User: The target is a nuclear transport factor 2 family protein from Polaromonas sp.: MTPNMTPHALWTRYAGIWSADPATRASELQACLHEDCSYSDVNGQLVGQAALSAYMGGFQGAMSGAQFHILSAAEHHGRSLSVWELRGTGNAVLQSGKSFAALSPDGRLQHITGFFDSAIEAAR

The starting design is a 64-residue minibinder: SLEEIKKEAEKVVKKLLKELGLAESAFPWLYQAYLNIVKLGYSSPKSPEEFKEIIREMEEEANQ

Structure prediction before any mutation:
Amino acid sequence: MTPNMTPHALWTRYAGIWSADPATRASELQACLHEDCSYSDVNGQLVGQAALSAYMGGFQGAMSGAQFHILSAAEHHGRSLSVWELRGTGNAVLQSGKSFAALSPDGRLQHITGFFDSAIEAAR
Amino acid sequence: SLEEIKKEAEKVVKKLLKELGLAESAFPWLYQAYLNIVKLGYSSPKSPEEFKEIIREMEEEANQ
């Protein structure tokens, strides 16, 4: 029996899928996401684990060796937020952002929205 | 201008995709990485070679 994950641990496991061996992707998606999931970011909107898996494949092709690092996370009222950096193999920050998710009743991520800092207008 | 930077990003990233043999699904990630480089204050790359050089500079700075 695995203990319930903290918000940081859950987001970290989910983030790991983006750079993990494609052979493990389906089982890790089932562990982290509800079956009725959705994902969106500035690049588009996706429904379901299969669509997200394909999108992750495009990421892995483009950003070989890069890994997401979860800097902080929070949760309240069935919602969770994570703050992350995408780091290259030499630890350069290639992107940073925040991701928000609705949590399913069993504590998995369900409806994820990612915001890339490069796509957010900065206040002057 | 931002529009000029976005147009240059599109050109450079499309060239980089061809150079690396990557599918169109890779475009959004490299495009956003380009924009992040400029947001951080680096010169906007005019070529795939410049893009890769700036990434290398960022890696060197991160390791100091």

Where do they meet?

Expert: The binder's second and third helices lie against a site that includes the target's Trp18, Tyr55, Phe59, Met63 and Phe116, a strand running through Leu94, and a loop around Gly90. All structures and effects on binding here are a model's predictions, presumably reasonable guesses, and none is measured.

User: The binder's Ser25 only grazes the target's Gly58. What does Ser25Glu do?

Expert: It comes out about level in the prediction, so the starting design remains the incumbent. Glutamate also just brushes Gly58, which suggests a peripheral position.

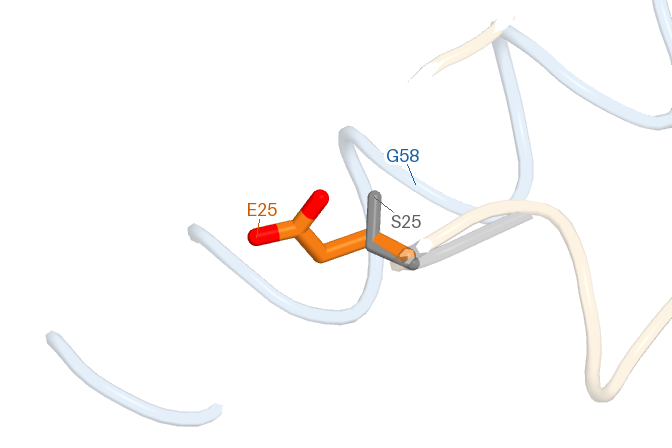
Ser25Glu beside target Gly58, with the old side chain gray, the new one orange and target residues blue. Only one of the repeated predictions is pictured each time, with dashes for its possible hydrogen bonds; the description keeps to bonds found in a majority of the models.

User: The binder's Trp29 packs against the target's Trp18, Tyr55, Phe59, Met63, Phe68 and Phe116. How does Trp29Ser fare?

Expert: It falls far behind in the prediction, with no reliable placement on the target. The indole probably anchors the binder in this aromatic pocket, which a small polar serine cannot fill.

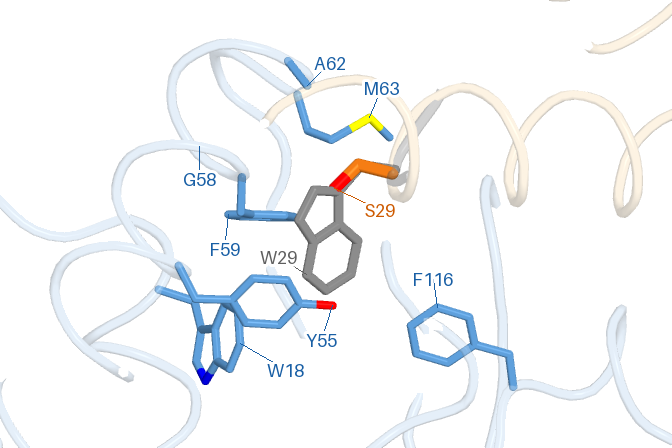
Trp29Ser overlaid on the earlier pose, with target Trp18, Tyr55, Phe59, Met63 and Phe116.

User: Glu59, in the binder's third helix, hydrogen-bonds to the backbone of the target's Gly90, Asn91 and Ala92. What about Glu59Phe?

Expert: This design comes out far behind, and the model cannot dock it confidently. A phenyl ring cannot replace those hydrogen bonds, which may be what holds this helix to the loop.

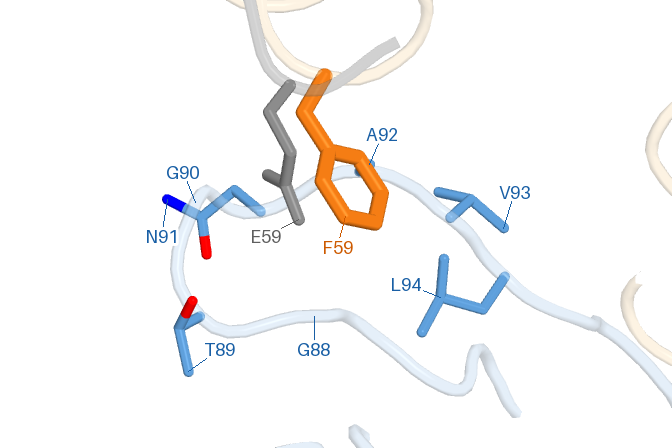
Glu59Phe overlaid on the earlier pose, with target residues Gly88 through Leu94.

User: The binder's Ala26 rests on the target's Ala62. What happens with Ala26Lys?

Expert: The prediction puts it far behind, without a trustworthy pose. A long, charged lysine probably does not fit where a methyl group meets the target's helix.

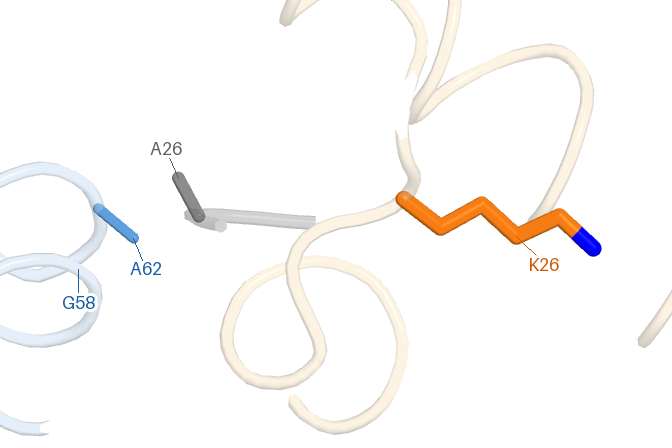
Ala26Lys overlaid on the earlier pose, with target Gly58 and Ala62.

User: The binder's Leu30 also packs on the target's Ala62. And Leu30Tyr?

Expert: It comes out ahead in the prediction and becomes the incumbent. Tyrosine hydrogen-bonds to the backbone of the target's Ala62 and packs on Met63. Pairing a ring with a hydroxyl plausibly suits this edge of the pocket, although some contacts elsewhere lapse, including binder Trp29's with target Phe68.

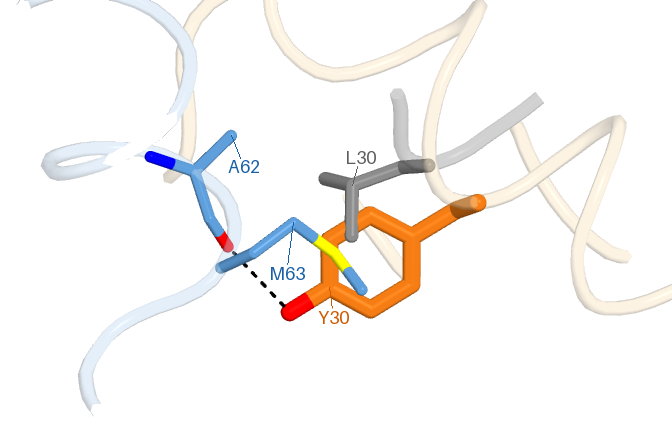
Leu30Tyr with target Ala62 and Met63.

User: The binder's Ala33 hardly reaches the target's Leu94 and Gln95. Where does Ala33Leu land?

Expert: Ahead in the prediction, so the incumbent now carries Leu30Tyr + Ala33Leu. The leucine packs on Leu94, probably filling a hydrophobic gap. Nearby, the binder's Asn36 shifts away from the target's Val93 toward Ser118.

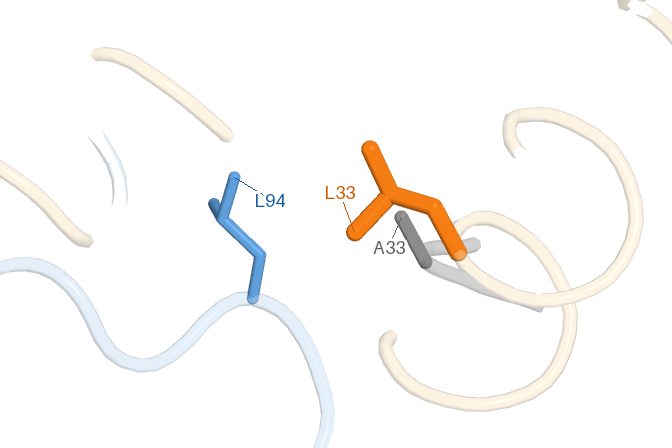
Ala33Leu with target Leu94.

User: The binder's Leu35 skims the target's Ser118. What follows from Leu35Glu?

Expert: The design drops far behind. Glutamate packs on the target's Ile120, while the binder's Gln32 loses its contact with Val42 and its backbone hydrogen bond to Ser118. These changes hardly explain so large a drop; placing an acid near the target's Asp117 might contribute.

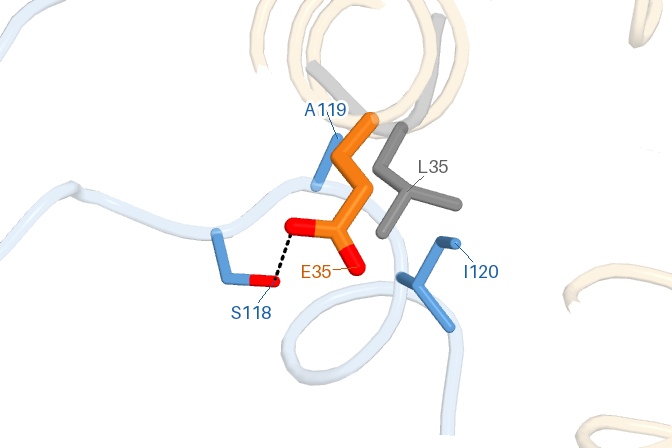
Leu35Glu with target Ser118, Ala119 and Ile120.

User: In the incumbent, Glu59 hydrogen-bonds to the backbone of the target's Gly90 and Ala92. How does Glu59Ala compare?

Expert: It comes out far behind in the prediction, with its placement uncertain. Since a small side chain fares badly too, bulk alone seems an unlikely explanation for the phenylalanine result.

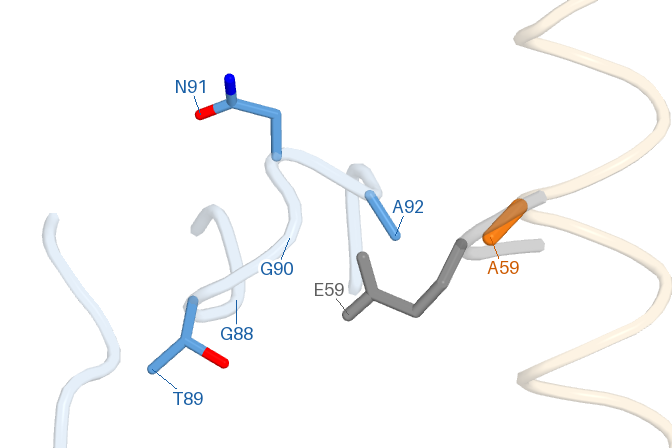
Glu59Ala overlaid on the earlier pose, with target residues Gly88 through Ala92.

User: The binder's Leu33 sits against the target's Leu94. What does the model make of Leu33Tyr?

Expert: It comes out behind. Tyrosine reaches the target's Met63 as well as Leu94, but the binder's Glu59 loses its hydrogen bond to Ala92. The ring may be too large, nudging the neighboring helix.

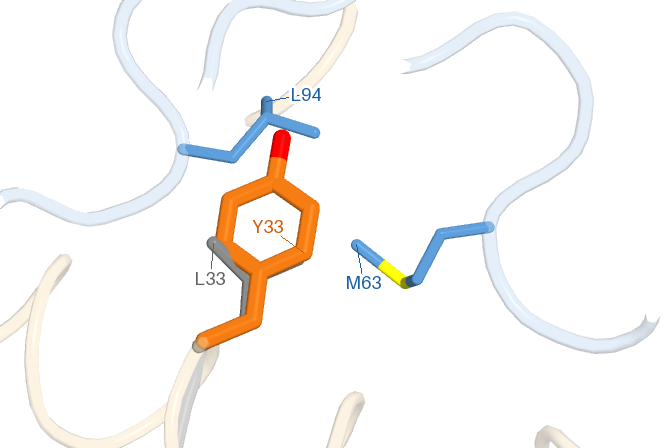
Leu33Tyr with target Met63 and Leu94.

User: And Glu59Tyr, replacing the binder's link to the backbone of target Gly90 and Ala92?

Expert: That design trails far behind, and no dependable pose emerges. A hydroxyl on a rigid ring apparently cannot stand in for the carboxylate.

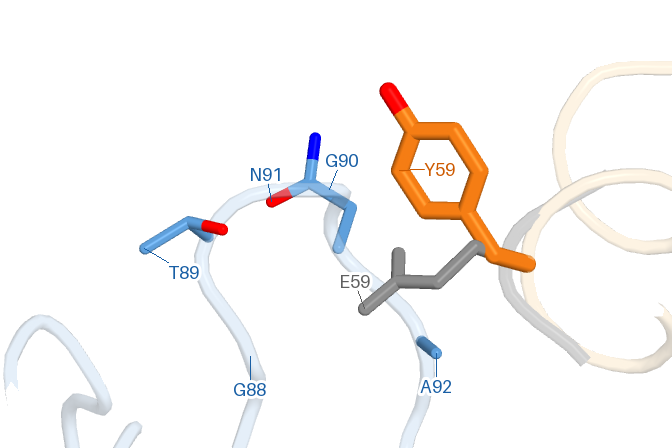
Glu59Tyr overlaid on the earlier pose, with target residues Gly88 through Ala92.

User: What if Leu33Lys replaces the binder's leucine against target Leu94?

Expert: In the prediction it lands far behind, lacking a convincing docked arrangement. Burying a charge on this hydrophobic patch is probably costly. Of the side chains tried here, leucine seems to match both the space and the chemistry best.

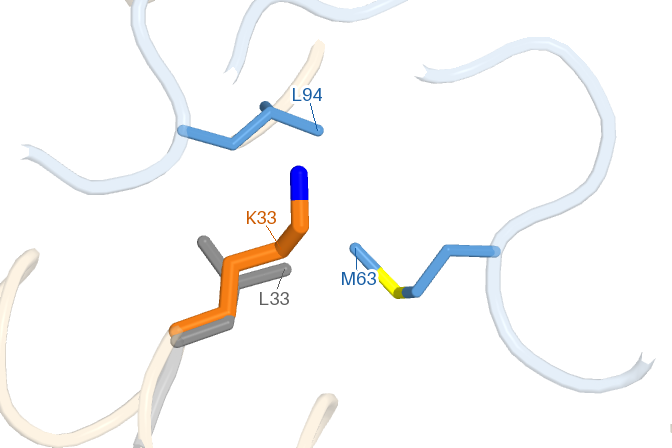
Leu33Lys overlaid on the earlier pose, with target Met63 and Leu94.

User: Leu22, in a binder loop, lightly touches the target's Gly61 and Ala62. How does Leu22Ile do?

Expert: It comes out behind the incumbent. Isoleucine keeps no consistent contact with the target. So light a touch explains little, though branching closer to the backbone might disturb the loop.

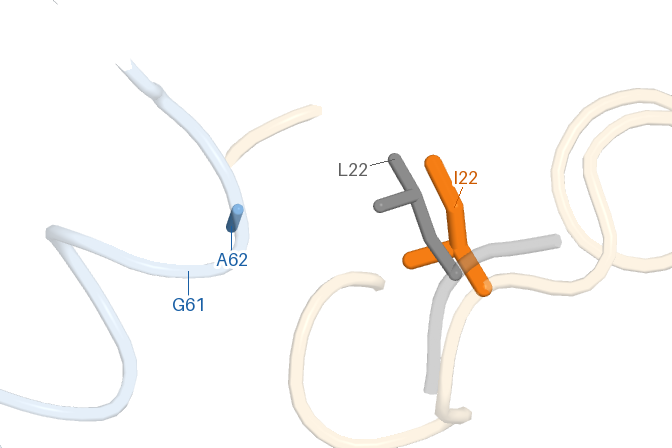
Leu22Ile with target Gly61 and Ala62.

User: What about Glu59Gln, at the binder position bonded to target Gly90 and Ala92?

Expert: The model places it far behind. Glutamine only brushes the target's Thr89 and Ala92, and the binder's Asn63 loses its hydrogen bond to Gly90. As the shape is nearly unchanged, the loop probably needs the charged carboxylate, a strong acceptor for backbone NH groups.

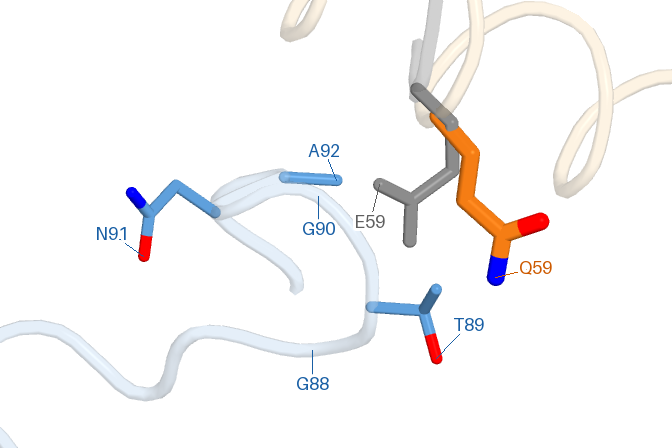
Glu59Gln with target residues Gly88 through Ala92.

User: And Glu59Lys, at that same contact with the target's loop?

Expert: It also comes out far behind in the prediction. The binder adopts a different pose, with lysine just grazing the target's Ser64. An ammonium group cannot accept hydrogen bonds, which fits the same reading.

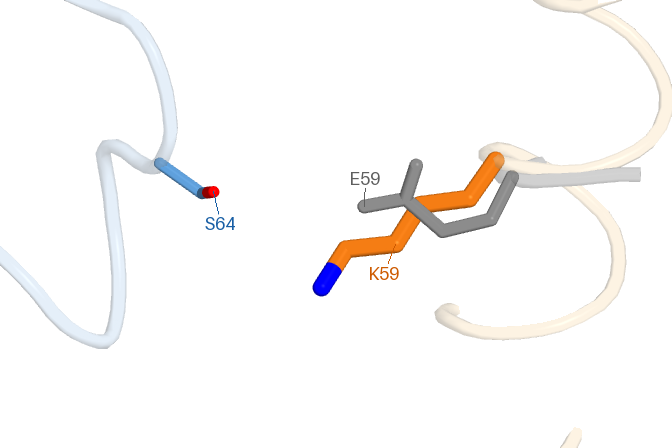
Glu59Lys near target Ser64, with the old binder overlaid on the new pose.

User: The binder's Asn36 hydrogen-bonds to the backbone of the target's Leu94 and packs on Gln95 and Ser118. What does Asn36Phe bring?

Expert: It moves ahead in the prediction and takes over as the incumbent. The ring lies across the target's Val93, Leu94, Gln95, Ser96 and Ser118. That broad packing presumably outweighs the lost hydrogen bond.

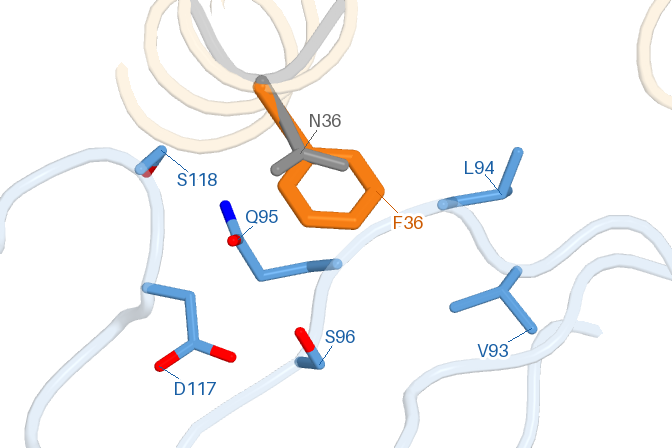
Asn36Phe with target Val93, Leu94, Gln95, Ser96, Asp117 and Ser118.

User: Leu2, in the binder's first helix, has no lasting contact with the target. What about Leu2Met?

Expert: The two designs come out about even, and the incumbent stays. Methionine makes no lasting contact either, so little change is expected.

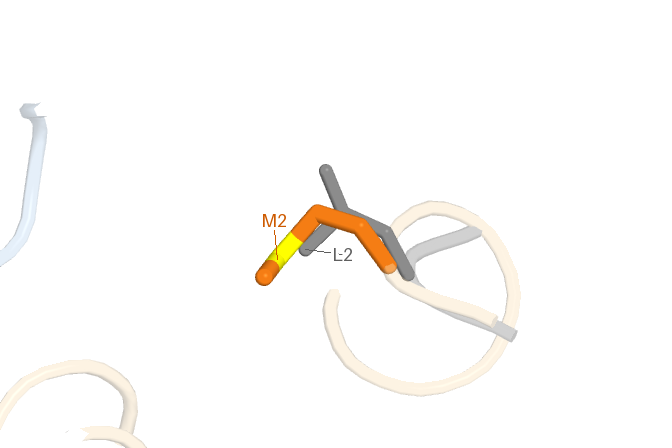
Leu2Met, with no target residue near enough to draw.

User: Which design is best overall?

Expert: The one carrying Leu30Tyr + Ala33Leu + Asn36Phe, which comes out far ahead of the start, with a confidently predicted interface: SLEEIKKEAEKVVKKLLKELGLAESAFPWYYQLYLFIVKLGYSSPKSPEEFKEIIREMEEEANQ

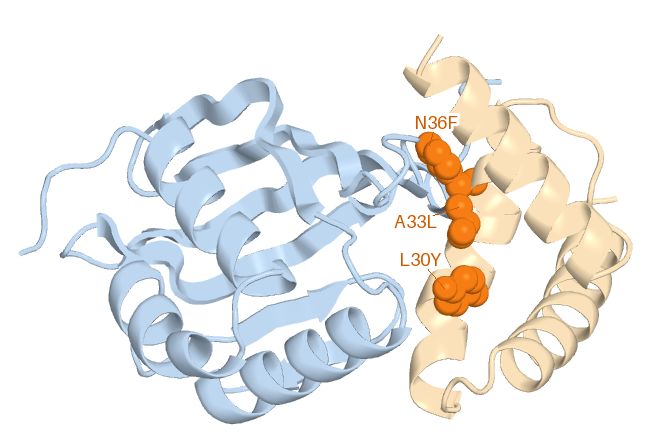
The final complex, with the target pale blue, the binder pale orange and the changed side chains as orange spheres.

User: What does this target want from a binder?

Expert: The predictions favor a second helix that sets Trp29 into the target's aromatic pocket, supported by Tyr30 against Ala62 and Met63, a medium-sized hydrophobic Leu33 against Leu94, and Phe36 across the neighboring strand. The binder's Gln32 and Lys39 add hydrogen bonds around the target's Asp117 and Ser118, though neither is swapped.

On the third helix, they favor Glu59 beside the target's Gly90 loop. Every replacement tried falls far behind, although the final model shows this glutamate only packing on Gly90, so the hydrogen-bond explanation remains tentative.

They also favor keeping the binder's small Ala26 and its leucines at 22 and 35, while positions 2 and 25 tolerate the swaps tried. The changes to avoid are shrinking Trp29, removing the acid at 59, putting lysine at 26 or 33 or glutamate at 35, and enlarging 33 to tyrosine.